Mutational analysis of a nanobody designed against immunity protein Imm1

Target, immunity protein Imm1 from Micromonosporaceae: MTEIVWGGGAGESAFVTAASVRSVLVELDRSAVAFPFIAEVVIENGDSLGIALGRVKSVLNFVSASKKPPYLASEGRSPAAGDGVVRFDYFGSATEFPSWQEIPMSDAMDAVCNFVATGVRPDSVAWTEV

Starting binder, a nanobody (VHH): DVQLVESGGGLVQPGGSLRLSCAASGFTLSDAPAGWFRQAPGKEREFIGSITRRSGSTFYAVSEKGRFTISRDNSKNTLYLQMNSLRPEDTAVYYCAAAIKRGDERVYYWGQGTLVTVSS

The two are predicted to dock like this:
Amino acid sequence: MTEIVWGGGAGESAFVTAASVRSVLVELDRSAVAFPFIAEVVIENGDSLGIALGRVKSVLNFVSASKKPPYLASEGRSPAAGDGVVRFDYFGSATEFPSWQEIPMSDAMDAVCNFVATGVRPDSVAWTEV
Amino acid sequence: DVQLVESGGGLVQPGGSLRLSCAASGFTLSDAPAGWFRQAPGKEREFIGSITRRSGSTFYAVSEKGRFTISRDNSKNTLYLQMNSLRPEDTAVYYCAAAIKRGDERVYYWGQGTLVTVSS
């Protein structure tokens, strides 16, 4: 059973499945336009995939069930090329991410759908340790 | 002790309606995400829809468009599934579930199920 979580400590959560998660992400993304935020998708084994919503581009973060390193972020461009930041609310904290982590929102949503369906970190995204 | 108990299942004619109840005890239902699932004979368990903790927003599987409605009555600590326009293919055991966070751990609770039979 998979959950999606957003809004911080006393925030929101809901069950999702492979069949429902895209429609949920689309709804949350629309609601995030005024105040961009990160949602976390947590599968049964405790692995989690964070997706940034509310912007044209997204950032993904992967954390294993152990909650221990390595922590992985999407790599949209070479880290050496990035000198900009993007901002999202991360469970109540305004958080900056290097812009080289940004990927198209459609690629981010496809990756989350794949993660929910397979239970495996999606290989359609380039990952770097952070 | 945490418990979920479904009720309201039974025999209904095609085109009919049923309201299923899921009474929760041992925790506050609005503090947990909850949802409805079903399992038809010989099939895998199927997600119907979920309700968010706190706000009570609802999300449904695409296949259940417009026929089923999930609601929660916090004063009765009870989750509901209103099923309309029932069809023979809706025959299944219906389950409610909730996810409860205890510290860093998520614990999933399931009811024992209630049988719905839609017979022409």
């Amino acid at each position: 059973m998979t959950e999606i979580v957003w809004g911080g400590g006393a925030g929101e959560s809901a069950f999702v499945t492979a069949a429902s998660v895209r429609s949920v992400l689309v709804e949350l993304d629309r609601s995030a336009v005024a105040f961009p935020f990160i949602a976390e998708v947590v599968i049964e084994n405790g692995d989690s995939l964070g997706i940034a919503l509310g912007r044209v581009k997204s950032v993904l973060n992967f954390v294993s069930a152990s909650k221990k390193p390595p922590y992985l972020a999407s790599e949209g461009r070479s880290p050496a090329a990035g000198d900009g930041v993007v901002r999202f609310d991360y469970f109540g904290s305004a958080t900056e991410f290097p812009s080289w982590q940004e990927i198209p929102m459609s690629d981010a949503m496809d990756a989350v759908c794949n993660f929910v369906a397979t239970g495996v970190r999606p290989d359609s995204v380039a990952w770097t340790e952070v | 002790d945490v418990q979920l108990v479904e009720s309201g299942g039974g025999l209904v004619q095609p085109g009919g309606s049923l309201r299923l109840s899921c009474a929760a005890s041992g925790f506050t239902l609005s503090d947990a995400p909850a949802g409805w699932f079903r399992q038809a004979p010989g099939k895998e368990r199927e997600f119907i829809g979920s309700i968010t903790r706190r706000s009570g927003s609802t999300f449904y599987a695409v296949s259940e468009k417009g026929r089923f409605t999930i609601s929660r009555d916090n004063s009765k600590n009870t989750l509901y599934l209103q099923m309309n326009s029932l069809r023979p293919e809706d025959t299944a055991v219906y389950y409610c579930a909730a996810a409860i966070k205890r510290g860093d751990e998520r614990v999933y609770y399931w009811g024992q199920g209630t049988l719905v039979t839609v017979s022409s």

The site centered on target strand residues M1, E3, W6 and E12 to F15, with nearby loops and a helix carrying V24. The binder's CDR2 ran along target A10 to F15, while CDR1, CDR3 and several framework aromatics gathered around target M1, E3 and F15. Residues are numbered sequentially along each chain, not by an antibody scheme. Every structure and binding effect described here was computed rather than measured.

Each trial was compared with the parent, the best design at that point, and its mutations were carried forward only where stated.

Trial 1. T52S+F59Y altered two CDR2 residues. T52 had rested against target W6 and S13 and hydrogen-bonded to E12, while F59 had covered target W6, A14 and V24. Predicted binding was essentially unchanged. S52 kept only the hydrogen bond, and Y59 retained the ring's contacts and reached target E27. Both mutations conserved the main chemical group, which probably explained the tolerance.

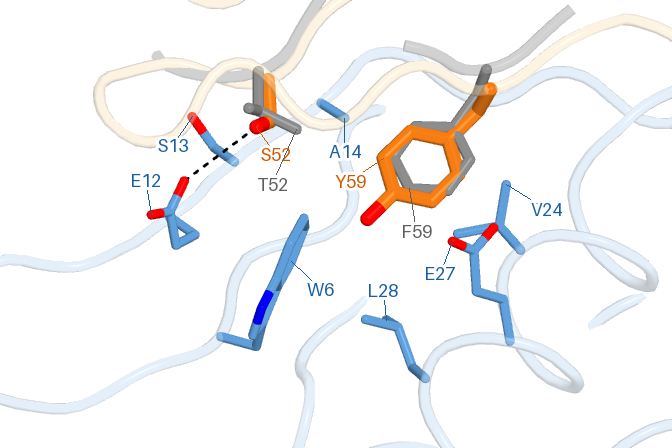
Binder T52S+F59Y, with old side chains in gray, new ones in orange, and target residues including W6, E12, V24 and E27 in blue. Each close-up shows one of several predicted models, with close polar atoms joined by dashes; the description keeps to bonds found in a majority of the models.

Trial 2. A99N put an amide in CDR3, where alanine had touched target F15. The mutation was predicted to diminish binding. N99 still met F15 and formed a hydrogen bond to target E3, but that bond may not have repaid the cost of removing water from a polar group beside an aromatic ring.

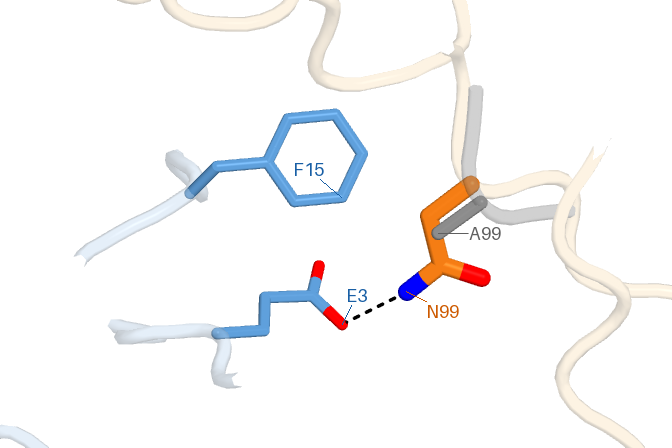
Binder A99N beside target E3 and F15.

Trial 3. I51H replaced a CDR2 isoleucine that had only grazed target S13. The variant was expected to be a weaker binder, and it could not be placed reliably on the target. This position usually faces the nanobody core, so histidine may have disturbed the support for CDR2.

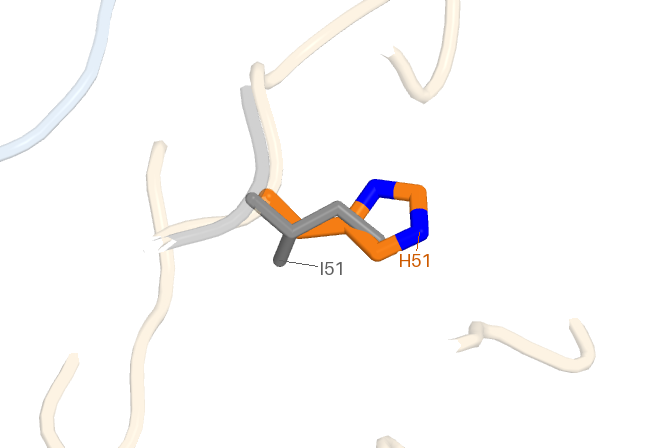
Binder I51H, with no target residue near enough to be drawn.

Trial 4. A34S added a hydroxyl to a CDR1 residue at the fringe of target F15. The predicted stability of the complex stayed about the same. S34 was equally peripheral, which suggested that the hydroxyl had little to act on.

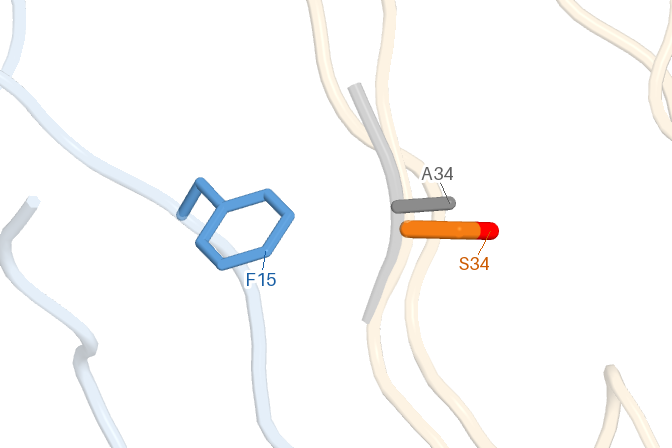
Binder A34S near target F15.

Trial 5. P33V+F59V replaced the CDR1 proline that lay against target E3, S13 and A14, and the CDR2 ring over target W6, A14 and V24. The pair was predicted to destabilize the complex, and no dependable binding geometry emerged. Valine may have been too short to fill the ring's place, although this trial alone could not separate the mutations.

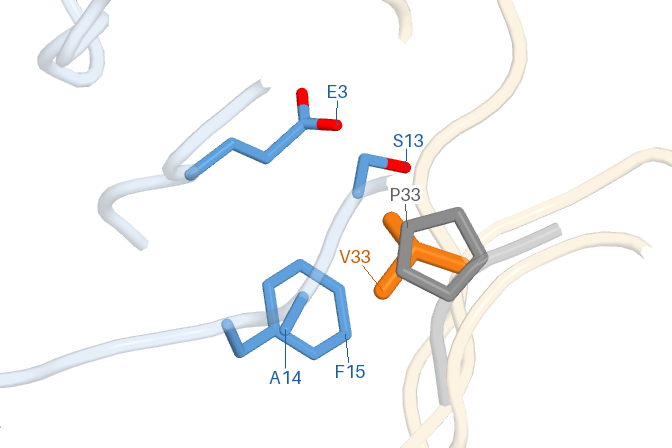
Binder P33V with target E3, S13, A14 and F15.

Trial 6. R53G+A98G removed two side chains. In CDR2, R53 had contacted target A10 and E12 and hydrogen-bonded to the backbone of G11 and S13; in CDR3, A98 had brushed target F15. Little change in binding was predicted. Both glycines made only marginal contact, and a few neighboring contacts were lost, but binder R54 gained a salt bridge to target E12 and binder Y108 a hydrogen bond to target E3. These rearrangements may have offset the losses.

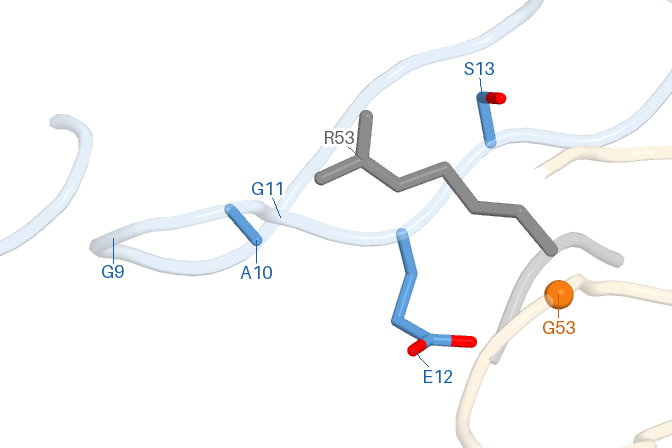
Binder R53G alongside target G9 to S13.

Trial 7. P33L+S50L introduced two leucines. P33 had adjoined target E3, S13 and A14, and S50 in CDR2 had sat against target F15, hydrogen-bonded to its backbone. This design was expected to be a far weaker binder and had no reliable modelled placement. Leucine cannot make the serine's side-chain hydrogen bond, and added bulk at either position may have crowded the target strand.

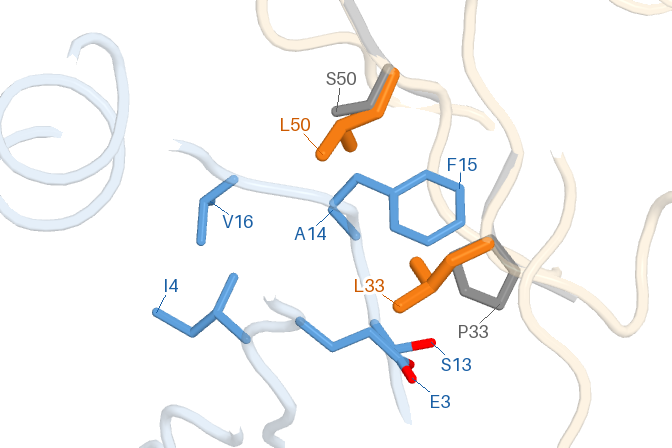
Binder P33L+S50L laid onto the parent's pose, with target E3, I4 and S13 to V16.

Trial 8. P33V+A34S combined two CDR1 mutations, at the proline facing target E3, S13 and A14 and the alanine skirting target F15. The predicted effect was neutral. V33 preserved the proline's contacts and added F15, S34 stayed peripheral, and binder R53 lost its backbone pairing with target S13. Valine thus seemed acceptable here, pointing to F59V as the likelier liability in trial 5.

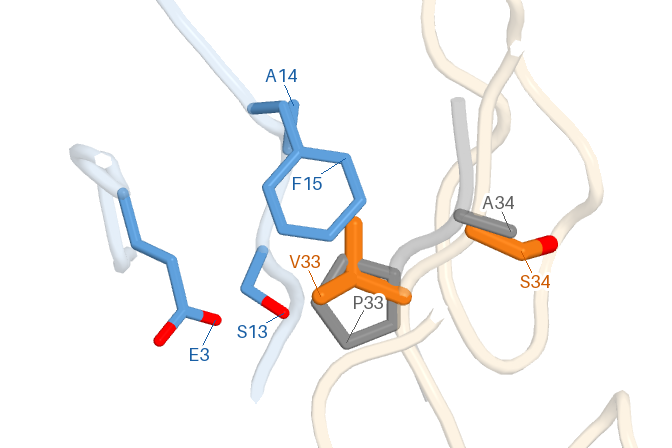
Binder P33V+A34S facing target E3 and S13 to F15.

Trial 9. A99I enlarged the CDR3 alanine next to target F15. It was predicted to boost binding and became part of the parent. I99 touched both target E3 and F15, binder A97 gained contact with target M1 and F15, and binder Y108 shifted from target F15 to E44. Given the result with asparagine, the gain probably came from filling this space with a nonpolar side chain.

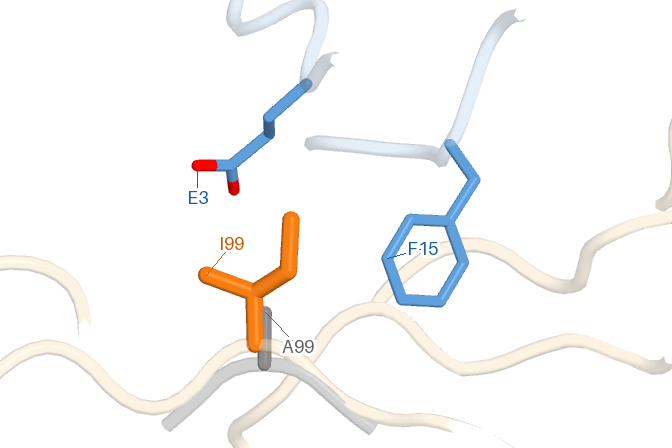
Binder A99I beside target E3 and F15.

Trial 10. T52R+I99F enlarged T52, which in the new parent touched target W6, and I99, which lay against target E3 and F15. The combination was predicted to destabilize the complex severely, leaving no trustworthy structure to inspect. A rigid phenyl ring may have overfilled the space that suited isoleucine, but the arginine could also have contributed.

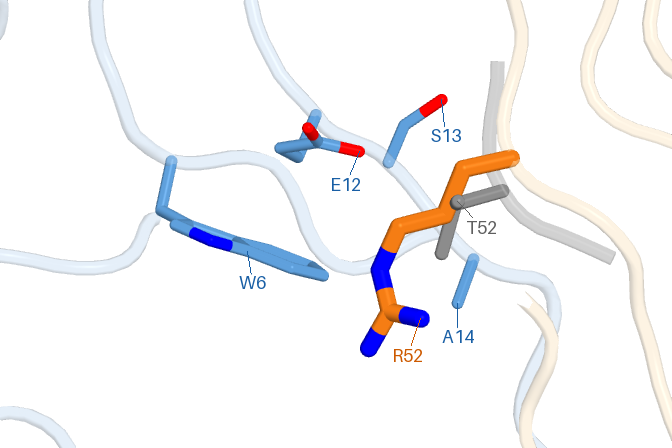
Binder T52R with target W6, E12, S13 and A14.

Trial 11. F59L+A97V changed F59, then in contact with target W6, A14, V24 and E27, and the CDR3 alanine beside target M1 and F15. Binding was predicted to diminish sharply, and the binder's position became uncertain. As in trial 5, loss of the aromatic ring was a plausible cause, though crowding by V97 could not be excluded.

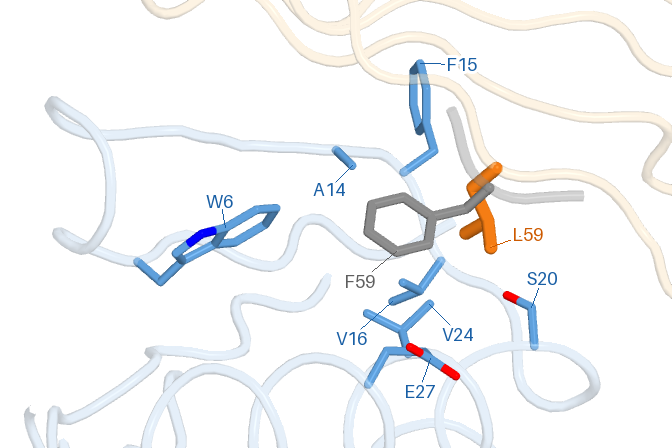
Binder F59L among target residues including W6, A14, V24 and E27.

Trial 12. G35P replaced a CDR1 glycine that had scarcely reached target F15. The result was expected to be a weaker binder. P35 and binder F37 and F47 gained contact with F15, while binder A97 lost it and binder T52 left target S13. Proline restricts the backbone and lacks an amide hydrogen, so strain may have outweighed the added packing.

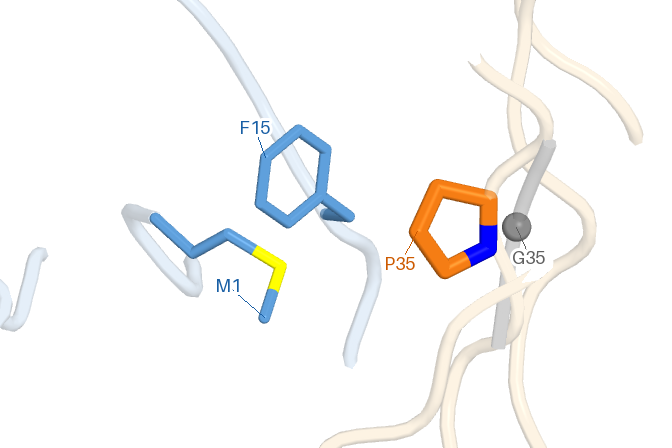
Binder G35P near target M1 and F15.

Trial 13. P33S+A34S placed serines where proline had met target E3, S13 and A14 and alanine had bordered target F15. The pair was predicted to stabilize the complex, and both mutations joined A99I in the parent. S33 hydrogen-bonded to target E3, S13 and the backbone of A14, whereas S34 remained marginal. Because A34S had been neutral alone and with P33V on the earlier parent, the likely source of the gain was the S33 hydroxyl, which could engage polar groups that proline and valine only covered.

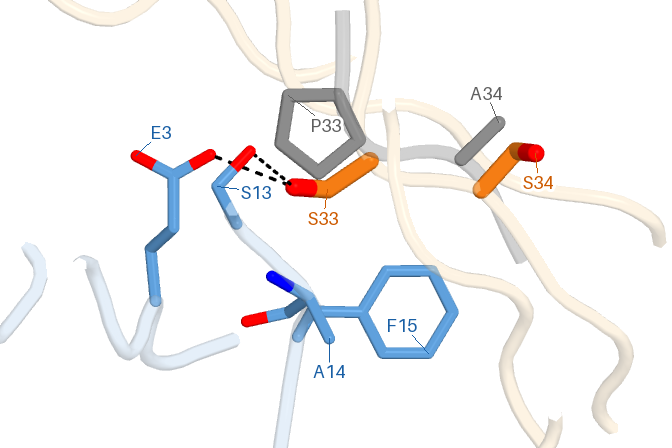
Binder P33S+A34S facing target E3 and S13 to F15.

Trial 14. S57T+I99N changed a CDR2 serine with no persistent target contact and the isoleucine now touching target M1, E3 and F15. The mutations were predicted to diminish binding. T57 remained unengaged, while N99 hydrogen-bonded to E3 but no longer reached M1, and binder S33 lost its bonds to target S13 and A14. In line with trial 2, polarity at position 99 was the more probable cause.

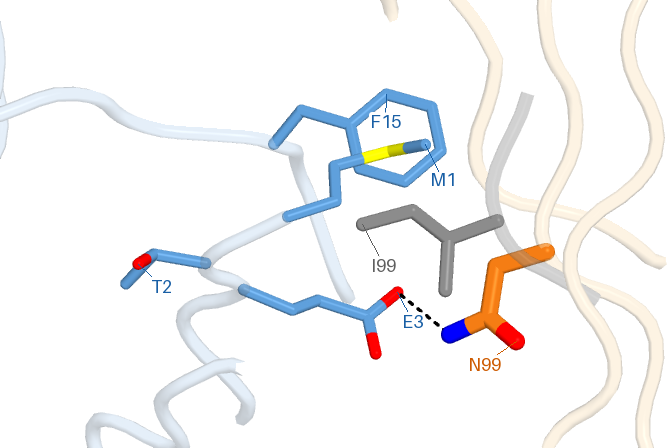
Binder I99N with target M1, T2, E3 and F15.

Trial 15. I99N+K101R replaced the same isoleucine, next to target M1, E3 and F15, along with a CDR3 lysine that had no stable partner on the target. A much weaker binder was expected. N99 formed a hydrogen bond and R101 a salt bridge to target E3, while binder A97 lost target F15 and binder Y108 lost target E44. The new polar bonds apparently could not replace the isoleucine's packing, although the contacts did not explain the size of the drop.

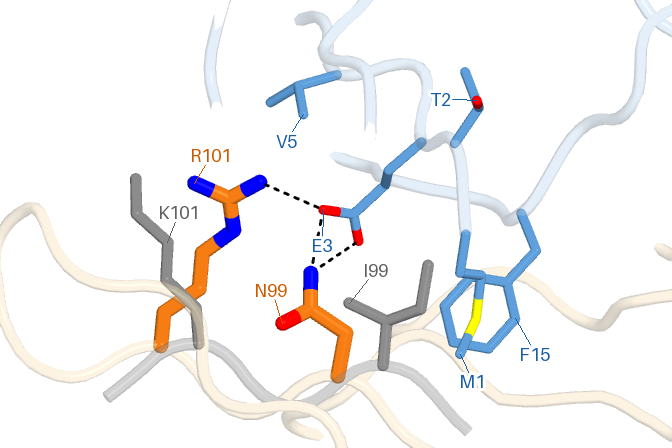
Binder I99N+K101R with target residues including M1, E3, V5 and F15.

Trial 16. S55F+R106K altered S55 in CDR2, which had hydrogen-bonded to target E12 through both backbone and side chain, and R106 in CDR3, which had formed a salt bridge with target E3 and touched V42. Together they were predicted to destabilize the complex. F55 kept the backbone bond and leaned on E12, and K106 kept the salt bridge without reaching V42. Either trading a hydroxyl for a ring beside a carboxylate or losing the arginine's packing could have been responsible.

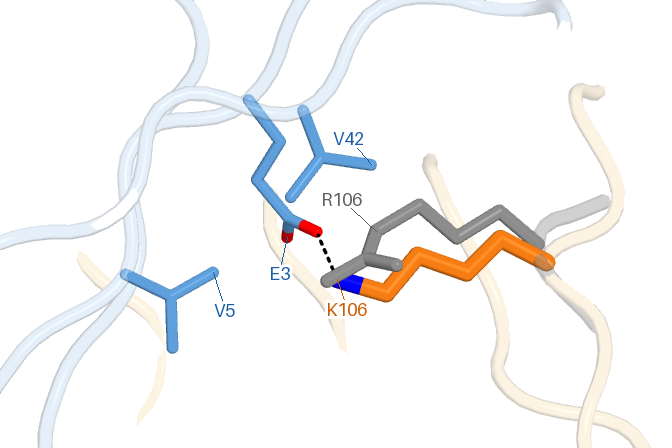
Binder R106K near target E3, V5 and V42.

Trial 17. T52K+R54L moved a positive charge within CDR2. T52 had touched target W6, and R54 had contacted target A10 and E12, with hydrogen bonds to A10, G11 and E12. The pair was predicted to boost binding and was retained. K52 lay along target W6 and E12 and formed a salt bridge with E27 on the helix, while L54 kept only the contacts with E12. Lysine's long nonpolar stem and charged tip plausibly suited this aromatic and acidic surface, but neither mutation was tested alone. The contrast with T52R in trial 10 could have reflected the accompanying I99F or arginine's bulkier head.

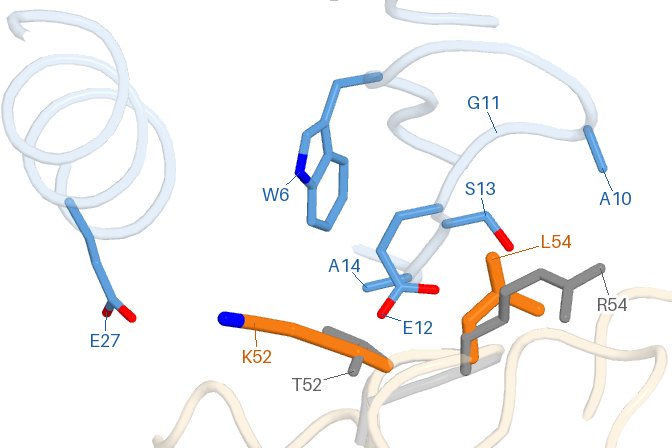
Binder T52K+R54L with target W6, A10 to A14 and E27.

The best design carried P33S+A34S+T52K+R54L+A99I: DVQLVESGGGLVQPGGSLRLSCAASGFTLSDASSGWFRQAPGKEREFIGSIKRLSGSTFYAVSEKGRFTISRDNSKNTLYLQMNSLRPEDTAVYYCAAIIKRGDERVYYWGQGTLVTVSS

It was expected to be a far stronger binder than the starting design, although its modelled interface was only moderately confident.

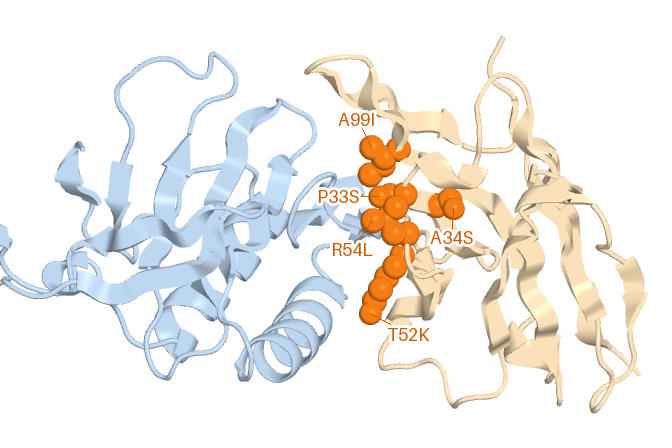
The final complex, with the target in pale blue, the binder in pale orange and the side chains that differ from the start as orange spheres.

Overall, the predictions favored nonpolar cover for target M1 and F15, supplied by binder I99 and A97 with the aromatics F37, F47, Y108 and W110. Along the target strands they favored small hydroxyl side chains: binder S33 for target E3, S13 and A14, binder S50 for the F15 backbone, and binder S55 for E12. Between target W6 and the helix, they favored an aromatic ring at binder position 59. Complementary charges completed the modelled interface, with binder K52, R106 and D104 paired with target E27, E3 and K67, respectively, although K52 was tested only with L54 and D104 was never varied.

The predictions argued against asparagine at binder position 99, histidine at 51 and proline at 35. Less certainly, because the mutations came in pairs, they disfavored aliphatic residues at 59, leucines at 33 and 50, valine at 97, phenylalanine at 55 or 99, and lysine at 106. Extra polar bonds to target E3 were not favored when they came at the expense of nonpolar contact beside target F15.